# Antibody substitutions against a SnoaL-like protein

The target is a SnoaL-like domain-containing protein from Gammaproteobacteria.

Target sequence: MQNIKQTVIAALKTLITDPLHEESKIAVFFSADYQQRVDGKLLDYNGFIRHMETLKLYTKRMSISLKSIVAENDTVFTHHSVNVEKKQGEKSEFEVFARFTVSSGKIIRCEELTRMINGLPGDSDLGSRR

Starting antibody Fv, numbered sequentially along each chain: VH: EVQLVQSGAEVKKPGESLKISCKGSGYTFTSYFIGWVRQMPGKGLEWMGIILPEESATRYSPSFQGQVTISADKSITTAYLQWSSLKASDTAMYYCARVRIDYSKSREILWGQGTLVTVSS VL: DIVMTQTPLSSPVTLGQPASISCRSSQSSLNGKAKIRLSWLQQRPGQPPRLLIYEASKRASGVPDRFSGSGAGTDFTLKISRVEAEDVGVYYCMQLFHLQITFGGGTKVEIK

Modelled complex:
């Protein structure tokens, strides 16, 4: 039970704060059968890997602030914020509520809602942008 | 209907600058990467780099980093490949290619017709 | 960096006979998904490349069923069951990995 919270915390830190996109690091925390729904948009594992790679192509840095995390059975809920700085200098901040399902020490599903707190209107979909 | 149309053949001298173009039509230009590929006479295909036009974000092959500039103007749905100072070894066919952003569903690559660049004294 | 090694470099074949082209990637995809990213291209003389096979084994639109792809992990094969005159050209394997496109060195198919 406690270990699945730490798995999600480590996964989020690896995804958000590591400036390099390395699939081998992501595969430590995410199952090959991983599926996600972010703001109604579905991605499988390969789509998720591509989304993160593309996002890191044009972002300079990202940071996460974890506000709350709770777990029950195989499920972890987070409330966190993400700050994004694009290489071109634009900054945005997102409030995120996410539900993770963990199986055999790896995340197999994520369901997420995001809301832009600050940023350019055209960036409101950064978390779900293909 | 969907097509990539490249600028015409170029004959240049060493040291000259050059900018060749790849205009996309019949699709949503900002929904795809545009890649550039070199083919030297009698040789295979070499990836040079890609651009995501929506963000003007580029990724270069290590062999071409610093050798060329890839850019795009999304208002006219056009990508560019540019040299500041051509060398004779830049003589080649250059292709642009459209690559889908959503890799999980990517199943097609669409090629431009090619631009022959000849650099000789 | 990923290296794609094709064999043979040249495949002279008699009309109507099969041809087989191999491609080996220096790096397999994590979690066994490598064949989703592997494509085969055909380049006829004087023409740009065209897509034949995507996701290792799926034929692109308009590609005859005499072309088939197979493989997983690091080893992939393109087969032409009965070579026709129009199949003359150079064949490349291609992989998109980490926003990098990698091509094999090419295999020339020619009629002997």
């Amino acid at each position: 039970m406690q270990n699945i919270k730490q798995t999600v915390i480590a996964a989020l830190k690896t995804l958000i704060t590591d400036p390099l996109h390395e699939e081998s690091k992501i595969a430590v925390f995410f199952s090959a059968d991983y599926q996600q729904r972010v703001d109604g948009k579905l991605l499988d594992y390969n789509g998720f890997i591509r989304h993160m790679e593309t996002l890191k192509l044009y972002t300079k840095r990202m940071s996460i602030s974890l506000k709350s995390i709770v777990a029950e059975n195989d499920t972890v809920f987070t409330h966190h914020s993400v700050n994004v700085e694009k290489k071109q200098g634009e900054k945005s901040e997102f409030e995120v509520f996410a539900r993770f399902t963990v199986s055999s020490g790896k995340i197999i599903r994520c369901e997420e809602l995001t809301r832009m707190i600050n940023g350019l209107p055209g960036d409101s979909d950064l978390g779900s942008r293909r | 209907e969907v097509q990539l149309v490249q600028s015409g053949a170029e004959v240049k001298k060493p040291g000259e600058s050059l900018k060749i173009s790849c205009k996309g039509s019949g699709y949503t230009f900002t929904s795809y990467f545009i890649g550039w590929v070199r083919q030297m006479p009698g040789k295979g295909l070499e990836w040079m780099g890609i651009i995501l036009p929506e963000e003007s974000a580029t990724r270069y092959s290590p062999s071409f980093q610093g050798q060329v500039t890839i850019s795009a103007d999304k208002s006219i749905t056009t990508a560019y490949l540019q040299w500041s100072s051509l060398k004779a070894s830049d003589t080649a066919m250059y292709y642009c290619a459209r690559v889908r952003i959503d890799y999980s569903k990517s199943r097609e690559i669409l090629w431009g017709q090619g631009t022959l660049v000849t650099v000789s004294s | 960096d990923i290296v794609m090694t094709q064999t043979p470099l040249s495949s002279p074949v008699t009309l109507g006979q099969p041809a087989s082209i191999s491609c080996r990637s220096s790096q397999s995809s994590l979690n066994g998904k490598a064949k989703i990213r592997l494509s085969w291209l055909q380049q006829r003389p004087g023409q740009p490349p065209r897509l034949l096979i995507y996701e290792a084994s799926k034929r692109a639109s308009g590609v005859p069923d005499r072309f088939s792809g197979s493989g997983a992990g690091t080893d992939f094969t393109l087969k032409i069951s009965r070579v026709e005159a129009e199949d003359v050209g150079v064949y490349y394997c291609m992989q998109l990995f980490h926003l990098q496109i990698t091509f094999g060195g090419g295999t020339k198919v020619e009629i002997k």

All complexes here are computed models, so the binding outcomes are predictions rather than measurements.

## The heavy-chain loops and CDR-L1

Do heavy-chain E54->R and light-chain K33->N improve binding? E54 has no stable contact with the target, while K33 rests against target N46.

Yes, predicted binding improves, and this variant becomes the baseline, the design to beat. R54 lies against target R129 despite their like charges, and N33 only grazes N46. Arginines can stack their flat ends, which may offset the repulsion, but either substitution could account for the gain.

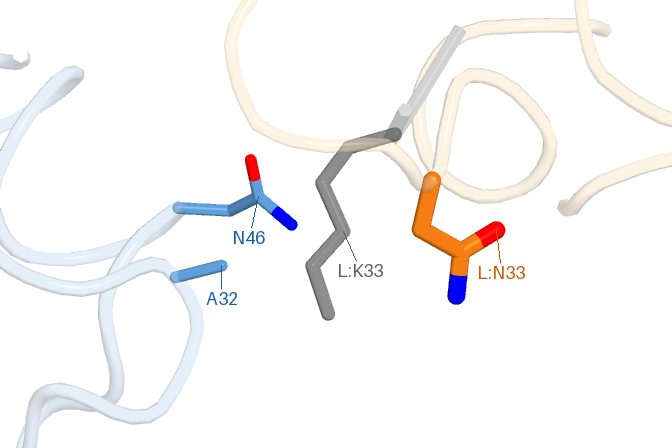
Light-chain K33->N beside target A32 and N46, with the old side chain gray, the new one orange and target residues blue. Throughout, dashed lines are the polar contacts of just the one model drawn; a bond that most other predictions lack is treated as absent in the text.

What would you expect from heavy-chain R54->S and Y103->F? R54 touches target R129, and Y103 has no regular partner in this baseline.

Predicted binding is much weaker, so the baseline stays. The variant has no reliable modelled position from which to read contacts. Serine gives up arginine's reach and phenylalanine lacks tyrosine's hydroxyl, and either loss might matter.

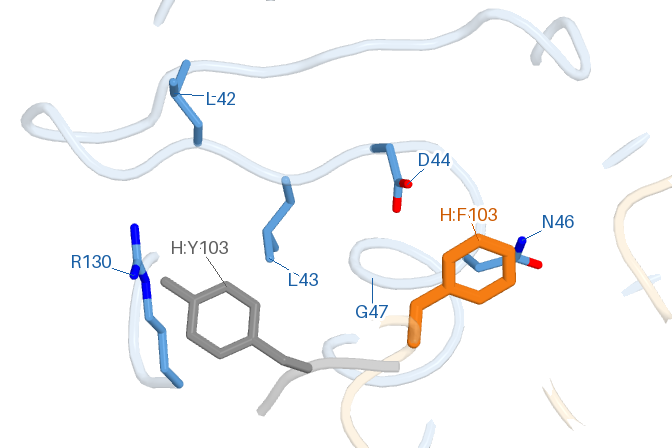
Heavy-chain Y103->F, overlaid on the baseline pose near target L43, N46, G47 and R130.

Would you agree that heavy-chain A57->L and Y103->K make a better binder? A57 sits against target L57 and Y58, while Y103 makes no lasting contact.

The prediction disagrees: binding is far worse, and both are dropped. The variant's placement is uncertain. Leucine may crowd a space suited to alanine, or lysine may bring an unwelcome positive charge near target R130.

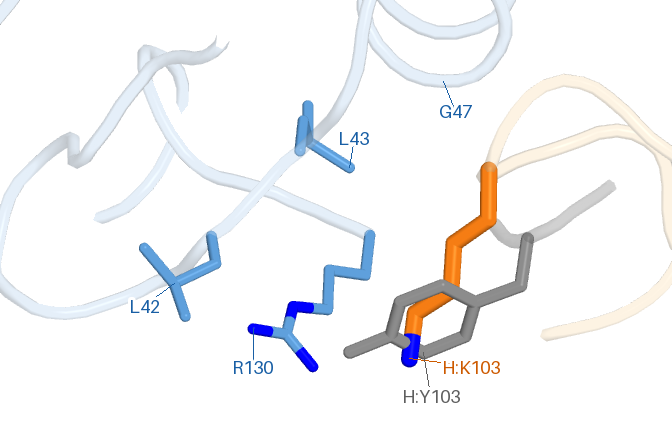
Heavy-chain Y103->K, overlaid on the baseline pose near target L42, L43, G47 and R130.

Does the antibody bind better with heavy-chain Y103->W and R107->M plus light-chain I36->N? Only I36 has a consistent partner, target N46.

Yes, it is predicted to bind better, and all three enter the baseline. W103 brushes target G47, N36 keeps a faint contact with N46, and M107 has no stable partner. Heavy-chain S104 gains a hydrogen bond to target R130. The larger ring next door may reposition the loop, though the round cannot separate the three effects.

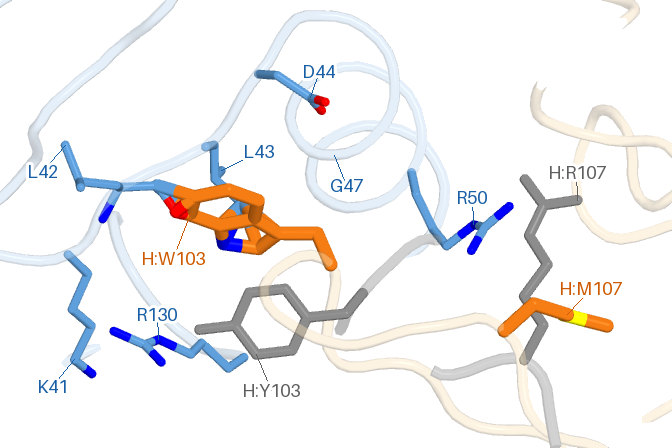
Heavy-chain Y103->W and R107->M with target L43, G47, R50 and R130.

Do heavy-chain S104->Y and light-chain F97->T improve binding? S104 hydrogen-bonds to target R130, while F97 has no settled contact.

No, they make predicted binding worse, and neither is kept. Neither new residue engages the target steadily. Tyrosine carries its hydroxyl much farther from the backbone than serine does, which probably explains the lost bond to R130. Removing the F97 ring may also contribute to the decline.

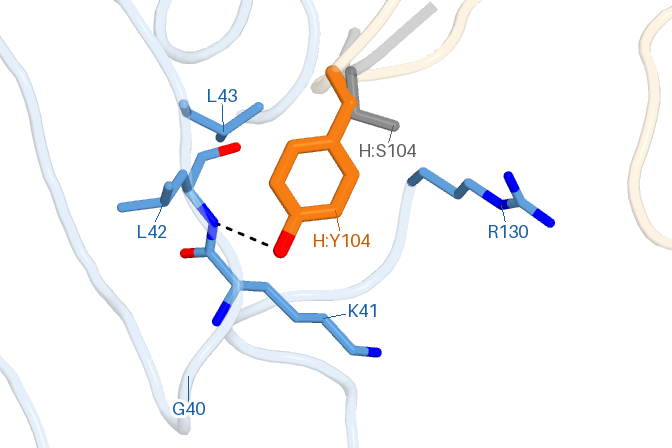
Heavy-chain S104->Y near target K41, L42, L43 and R130.

## CDR-L3 and the helix around target R50

What, if anything, should light-chain N33->T and H98->T do to binding? In this baseline N33 hydrogen-bonds to target E23, and H98 has a backbone hydrogen bond with target E53.

Probably nothing: predicted binding is about equal, and the baseline stands. T33 leans on target Y45, T98 keeps the E53 bond, and light-chain L96 gains packing and a backbone hydrogen bond with target R50. The exchanges seem to balance, and the E53 bond evidently does not require histidine.

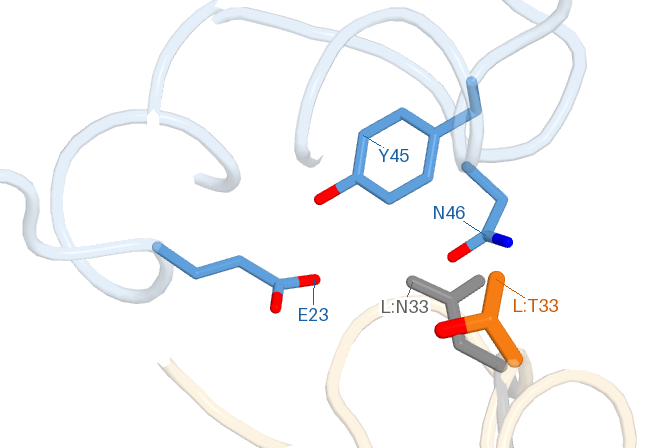
Light-chain N33->T with target E23, Y45 and N46.

Would you agree that heavy-chain M107->R and light-chain L96->D beat the baseline? M107 has no regular contact, and L96 just reaches target R50.

The prediction agrees, by a large margin, and both are carried forward. The restored R107 still has no stable partner, but D96 forms a backbone hydrogen bond with R50. Heavy-chain R59 gains a salt bridge to target E53, and light-chain F97 settles against target N46 and I49. Meanwhile, heavy-chain S104 releases target R130 and light-chain L99 leaves target L57. A negative side chain near positive R50 plausibly helps seat the loop, although R107 could contribute indirectly.

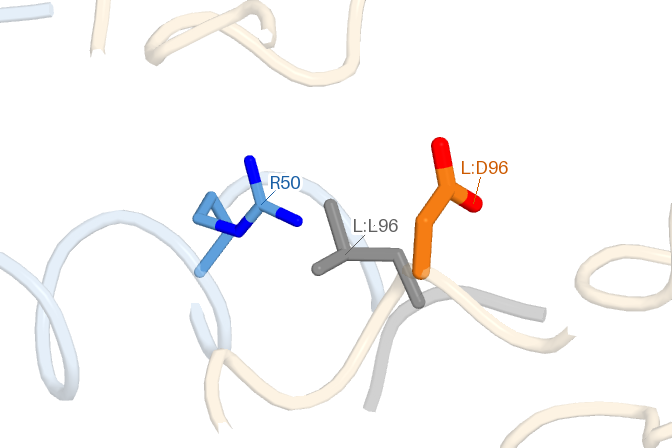
Light-chain L96->D beside target R50.

Is binding better with heavy-chain F33->Y and L52->I plus light-chain F97->T? F33 touches target T54, and L52 touches target Y58. F97 covers target N46 and I49 and has a backbone hydrogen bond with R50.

No, it is predicted to be far worse, and the baseline holds. Y33 hydrogen-bonds to T54, I52 shifts from Y58 to T54, and T97 only skims the target. Heavy-chain R54 gains a salt bridge to target D125, but light-chain R37 loses target E23 and N46, and heavy-chain R100 loses its bond with R50. The new polar contacts apparently cannot repay the lost packing and bonds.

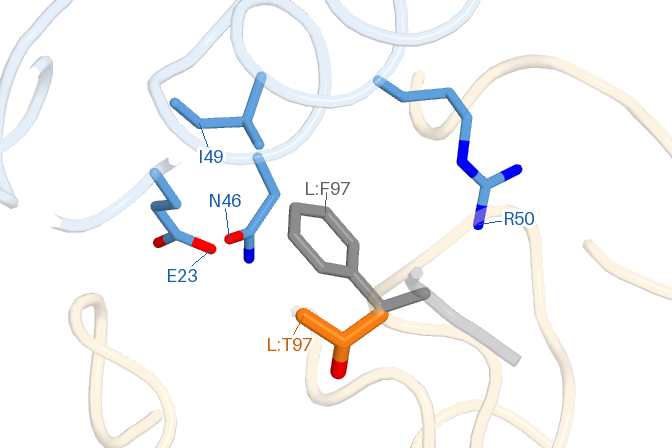
Light-chain F97->T with target E23, N46, I49 and R50.

## The light-chain loops and their neighbours

Do heavy-chain A57->V and light-chain N31->Y improve binding? A57 meets target L57 and Y58. N31 hydrogen-bonds to the backbone of target F30 and nestles against A32 and Y45.

No, predicted binding falls sharply, and both are discarded. V57 keeps alanine's partners, whereas Y31 merely brushes target E23 and A27. Several other contacts go, including that of light-chain L30 with target E23. This suggests that the ring fits poorly where the small amide sat, though valine may share the blame.

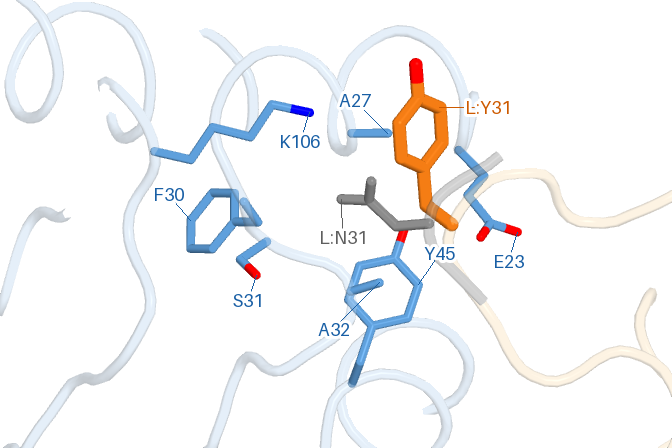
Light-chain N31->Y among target E23, A27, F30, A32 and Y45.

What would you expect from light-chain N31->W, N36->L and D96->Y? N31 engages target F30, A32 and Y45, N36 grazes target N46, and D96 has its backbone bond with target R50.

They greatly weaken predicted binding, so none is kept. W31 lies on target E23, S24 and A27 instead, L36 remains marginal, and Y96 has no stable contact. Heavy-chain links to target E53, R50 and R130 are lost too. Two bulky rings replacing small polar groups may shift the whole antibody.

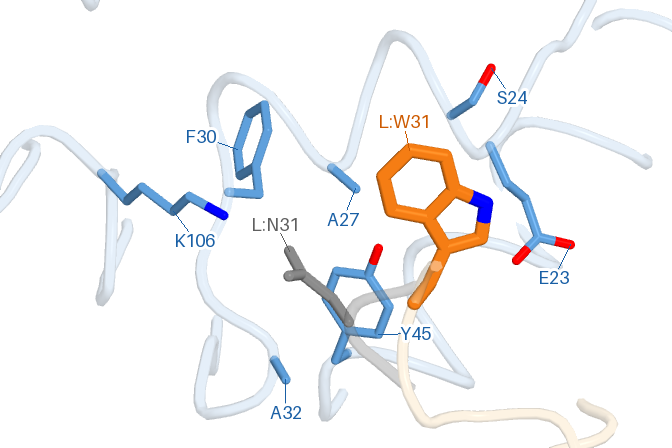
Light-chain N31->W among target E23, S24, A27, F30 and Y45.

Would you agree that light-chain N31->I and F97->D give a better binder? N31 holds the backbone of target F30, and F97 lies over target N46 and I49.

The prediction is for far worse binding, leaving the baseline unchanged. No dependable arrangement emerges, so any explanation is tentative. Isoleucine's side chain cannot hydrogen-bond, and aspartate would put a charge against nonpolar I49.

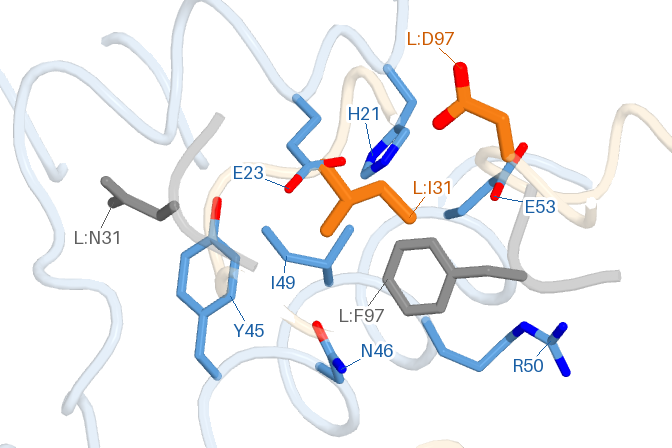
Light-chain N31->I and F97->D, overlaid on the baseline pose near target E23, Y45, N46, I49 and R50.

Does the antibody bind better with light-chain G32->V and L99->R? G32 has no regular partner. L99 rests on target R50 and E53, with a backbone hydrogen bond to the latter.

No, modelled binding is much worse, and both are set aside. R99 touches E53 without forming a salt bridge, and the backbone bond disappears. Light-chain N33 moves onto target A32 and Y45 as light-chain N31 loses A32. Glycine may permit a loop shape that valine resists, or arginine may fit poorly despite its complementary charge.

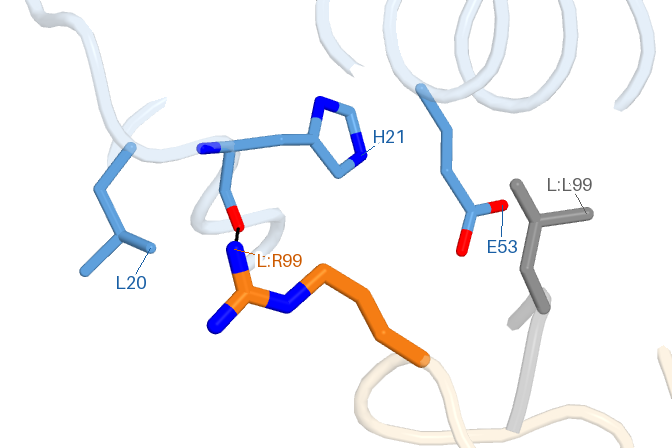
Light-chain L99->R near target L20, H21 and E53, with the baseline antibody overlaid on the variant's pose.

Do heavy-chain T58->S and W103->Y plus light-chain F97->T improve binding? T58 grazes target L57, W103 now lies against target N46 and R50, and F97 contacts N46, I49 and R50.

No, they weaken predicted binding and are not retained. S58 changes little, while Y103 keeps both partners and adds a hydrogen bond to R50. T97 makes only glancing contacts, so loss of the phenyl ring's packing is the likeliest cause.

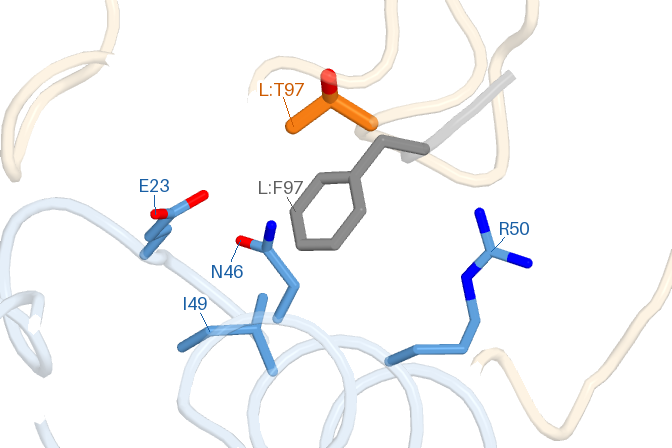
Light-chain F97->T beside target E23, N46, I49 and R50.

How would you expect light-chain N31->Y and R37->H to affect binding? N31 sits at target F30, A32 and Y45. R37 forms a salt bridge with target E23 and a hydrogen bond with N46.

Computed binding is far weaker, and the baseline remains. This time Y31 is well connected, touching target A27, A32 and Y45 and hydrogen-bonding to K106 and the A27 backbone. The shorter, mostly neutral H37 loses both of arginine's bonds and scarcely reaches target R50. Those losses, along with the F30 bond, probably outweigh tyrosine's new contacts.

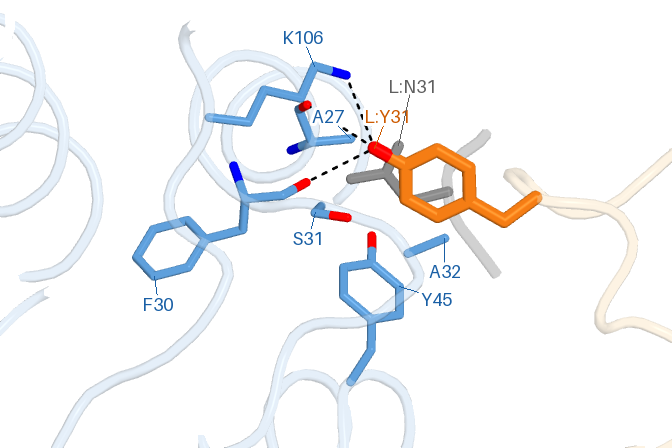
Light-chain N31->Y with target A27, F30, A32, Y45 and K106.

## The heavy-chain loops facing target R129 and R130

Would you agree that heavy-chain E55->V and light-chain N31->W outperform the baseline? E55 forms salt bridges with target K86 and R129, touches Y58 and has a backbone bond with Q88, though it lies near negative D123. N31 occupies its site at target F30, A32 and Y45.

The prediction disagrees strongly: binding is far worse, and neither is adopted. The variant cannot be placed with confidence. Valine would remove any repulsion from D123 but forfeit both salt bridges, and tryptophan may again miss the N31 site.

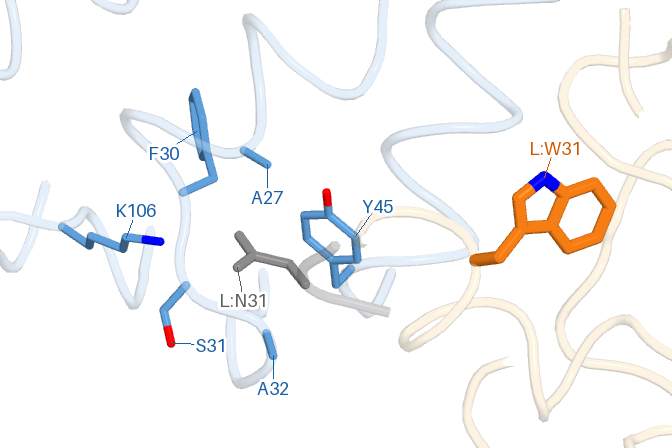
Light-chain N31->W, overlaid on the baseline pose near target A27, F30, A32 and Y45.

Is binding better with heavy-chain R100->P and I101->L? R100 has a backbone hydrogen bond with target R50, and I101 presses against target R130.

No, it is predicted to be worse, so the baseline stays. Both new residues touch the target only lightly. Light-chain R37 loses its bond to target N46, and light-chain F97 comes off N46 and I49. Proline's constrained backbone or leucine's different branching may reshape CDR-H3 and disturb the adjacent light chain.

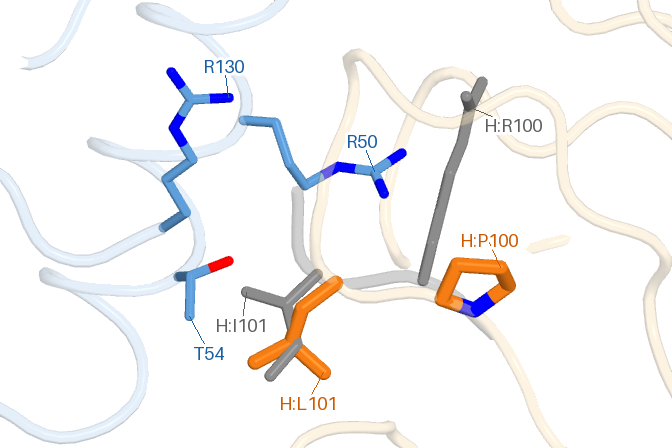
Heavy-chain R100->P and I101->L with target R50, T54 and R130.

Do heavy-chain R100->Q and D102->S plus light-chain D96->T improve binding? R100 and D96 each have a backbone bond with target R50, and D102 forms a salt bridge with target R130.

No, predicted binding declines, and none is carried forward. Q100 has no stable contact, S102 only brushes target L43, G47 and R50, and light-chain F97 loses its hold on N46, I49 and R50. T96 keeps its backbone bond. Removing two negative charges near target arginines is a plausible cause, though the change at position 100 may also matter.

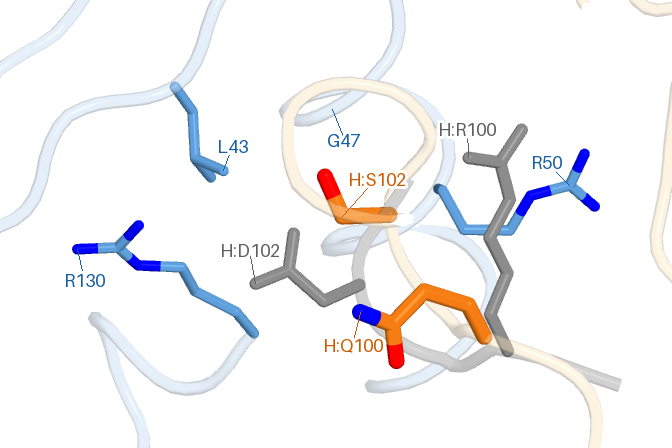
Heavy-chain R100->Q and D102->S with target L43, G47, R50 and R130.

## The whole interface

The best design is the baseline set in the seventh round, predicted to bind far better than the start. It carries heavy-chain E54->R and Y103->W with light-chain K33->N, I36->N and L96->D.

Its sequence: VH: EVQLVQSGAEVKKPGESLKISCKGSGYTFTSYFIGWVRQMPGKGLEWMGIILPRESATRYSPSFQGQVTISADKSITTAYLQWSSLKASDTAMYYCARVRIDWSKSREILWGQGTLVTVSS VL: DIVMTQTPLSSPVTLGQPASISCRSSQSSLNGNAKNRLSWLQQRPGQPPRLLIYEASKRASGVPDRFSGSGAGTDFTLKISRVEAEDVGVYYCMQDFHLQITFGGGTKVEIK

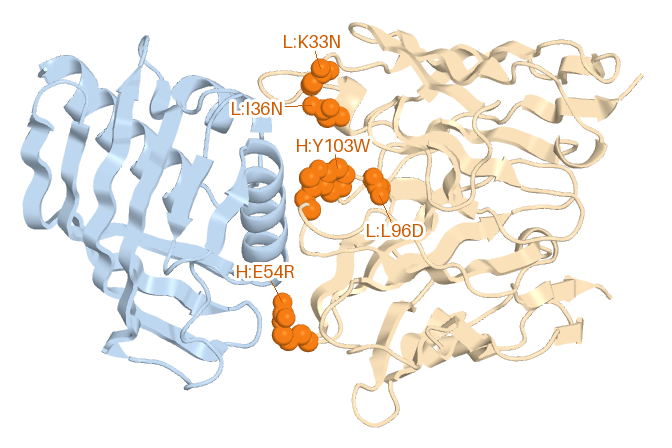
The final complex, with the target pale blue, the antibody pale orange and side chains that differ from the start as orange spheres.

The predictions favor a binder that surrounds the helix bearing target R50, although every round combines substitutions, so preferences at single positions are inferences. Here they favor acidic light-chain D96, aromatic rings at light-chain F97 and heavy-chain W103, and nonpolar light-chain L99. Heavy-chain R100 adds a backbone bond, and heavy-chain R59 pairs with target E53.

On the light-chain side, they favor the small amide of N31 against the target F30 backbone and positive R37 opposite target E23. On the heavy-chain side, nonpolar F33, L52 and A57 cover target T54, L57 and Y58, while acidic E55 and D102 meet target K86, R129 and R130.

The modelled results argue against bulky or hydrophobic replacements for light-chain N31, small polar replacements for light-chain F97, and removal of charges that form salt bridges. They also suggest caution with substitutions that restrict a loop's backbone, and with any new hydrogen bond that comes at the cost of the surrounding packing.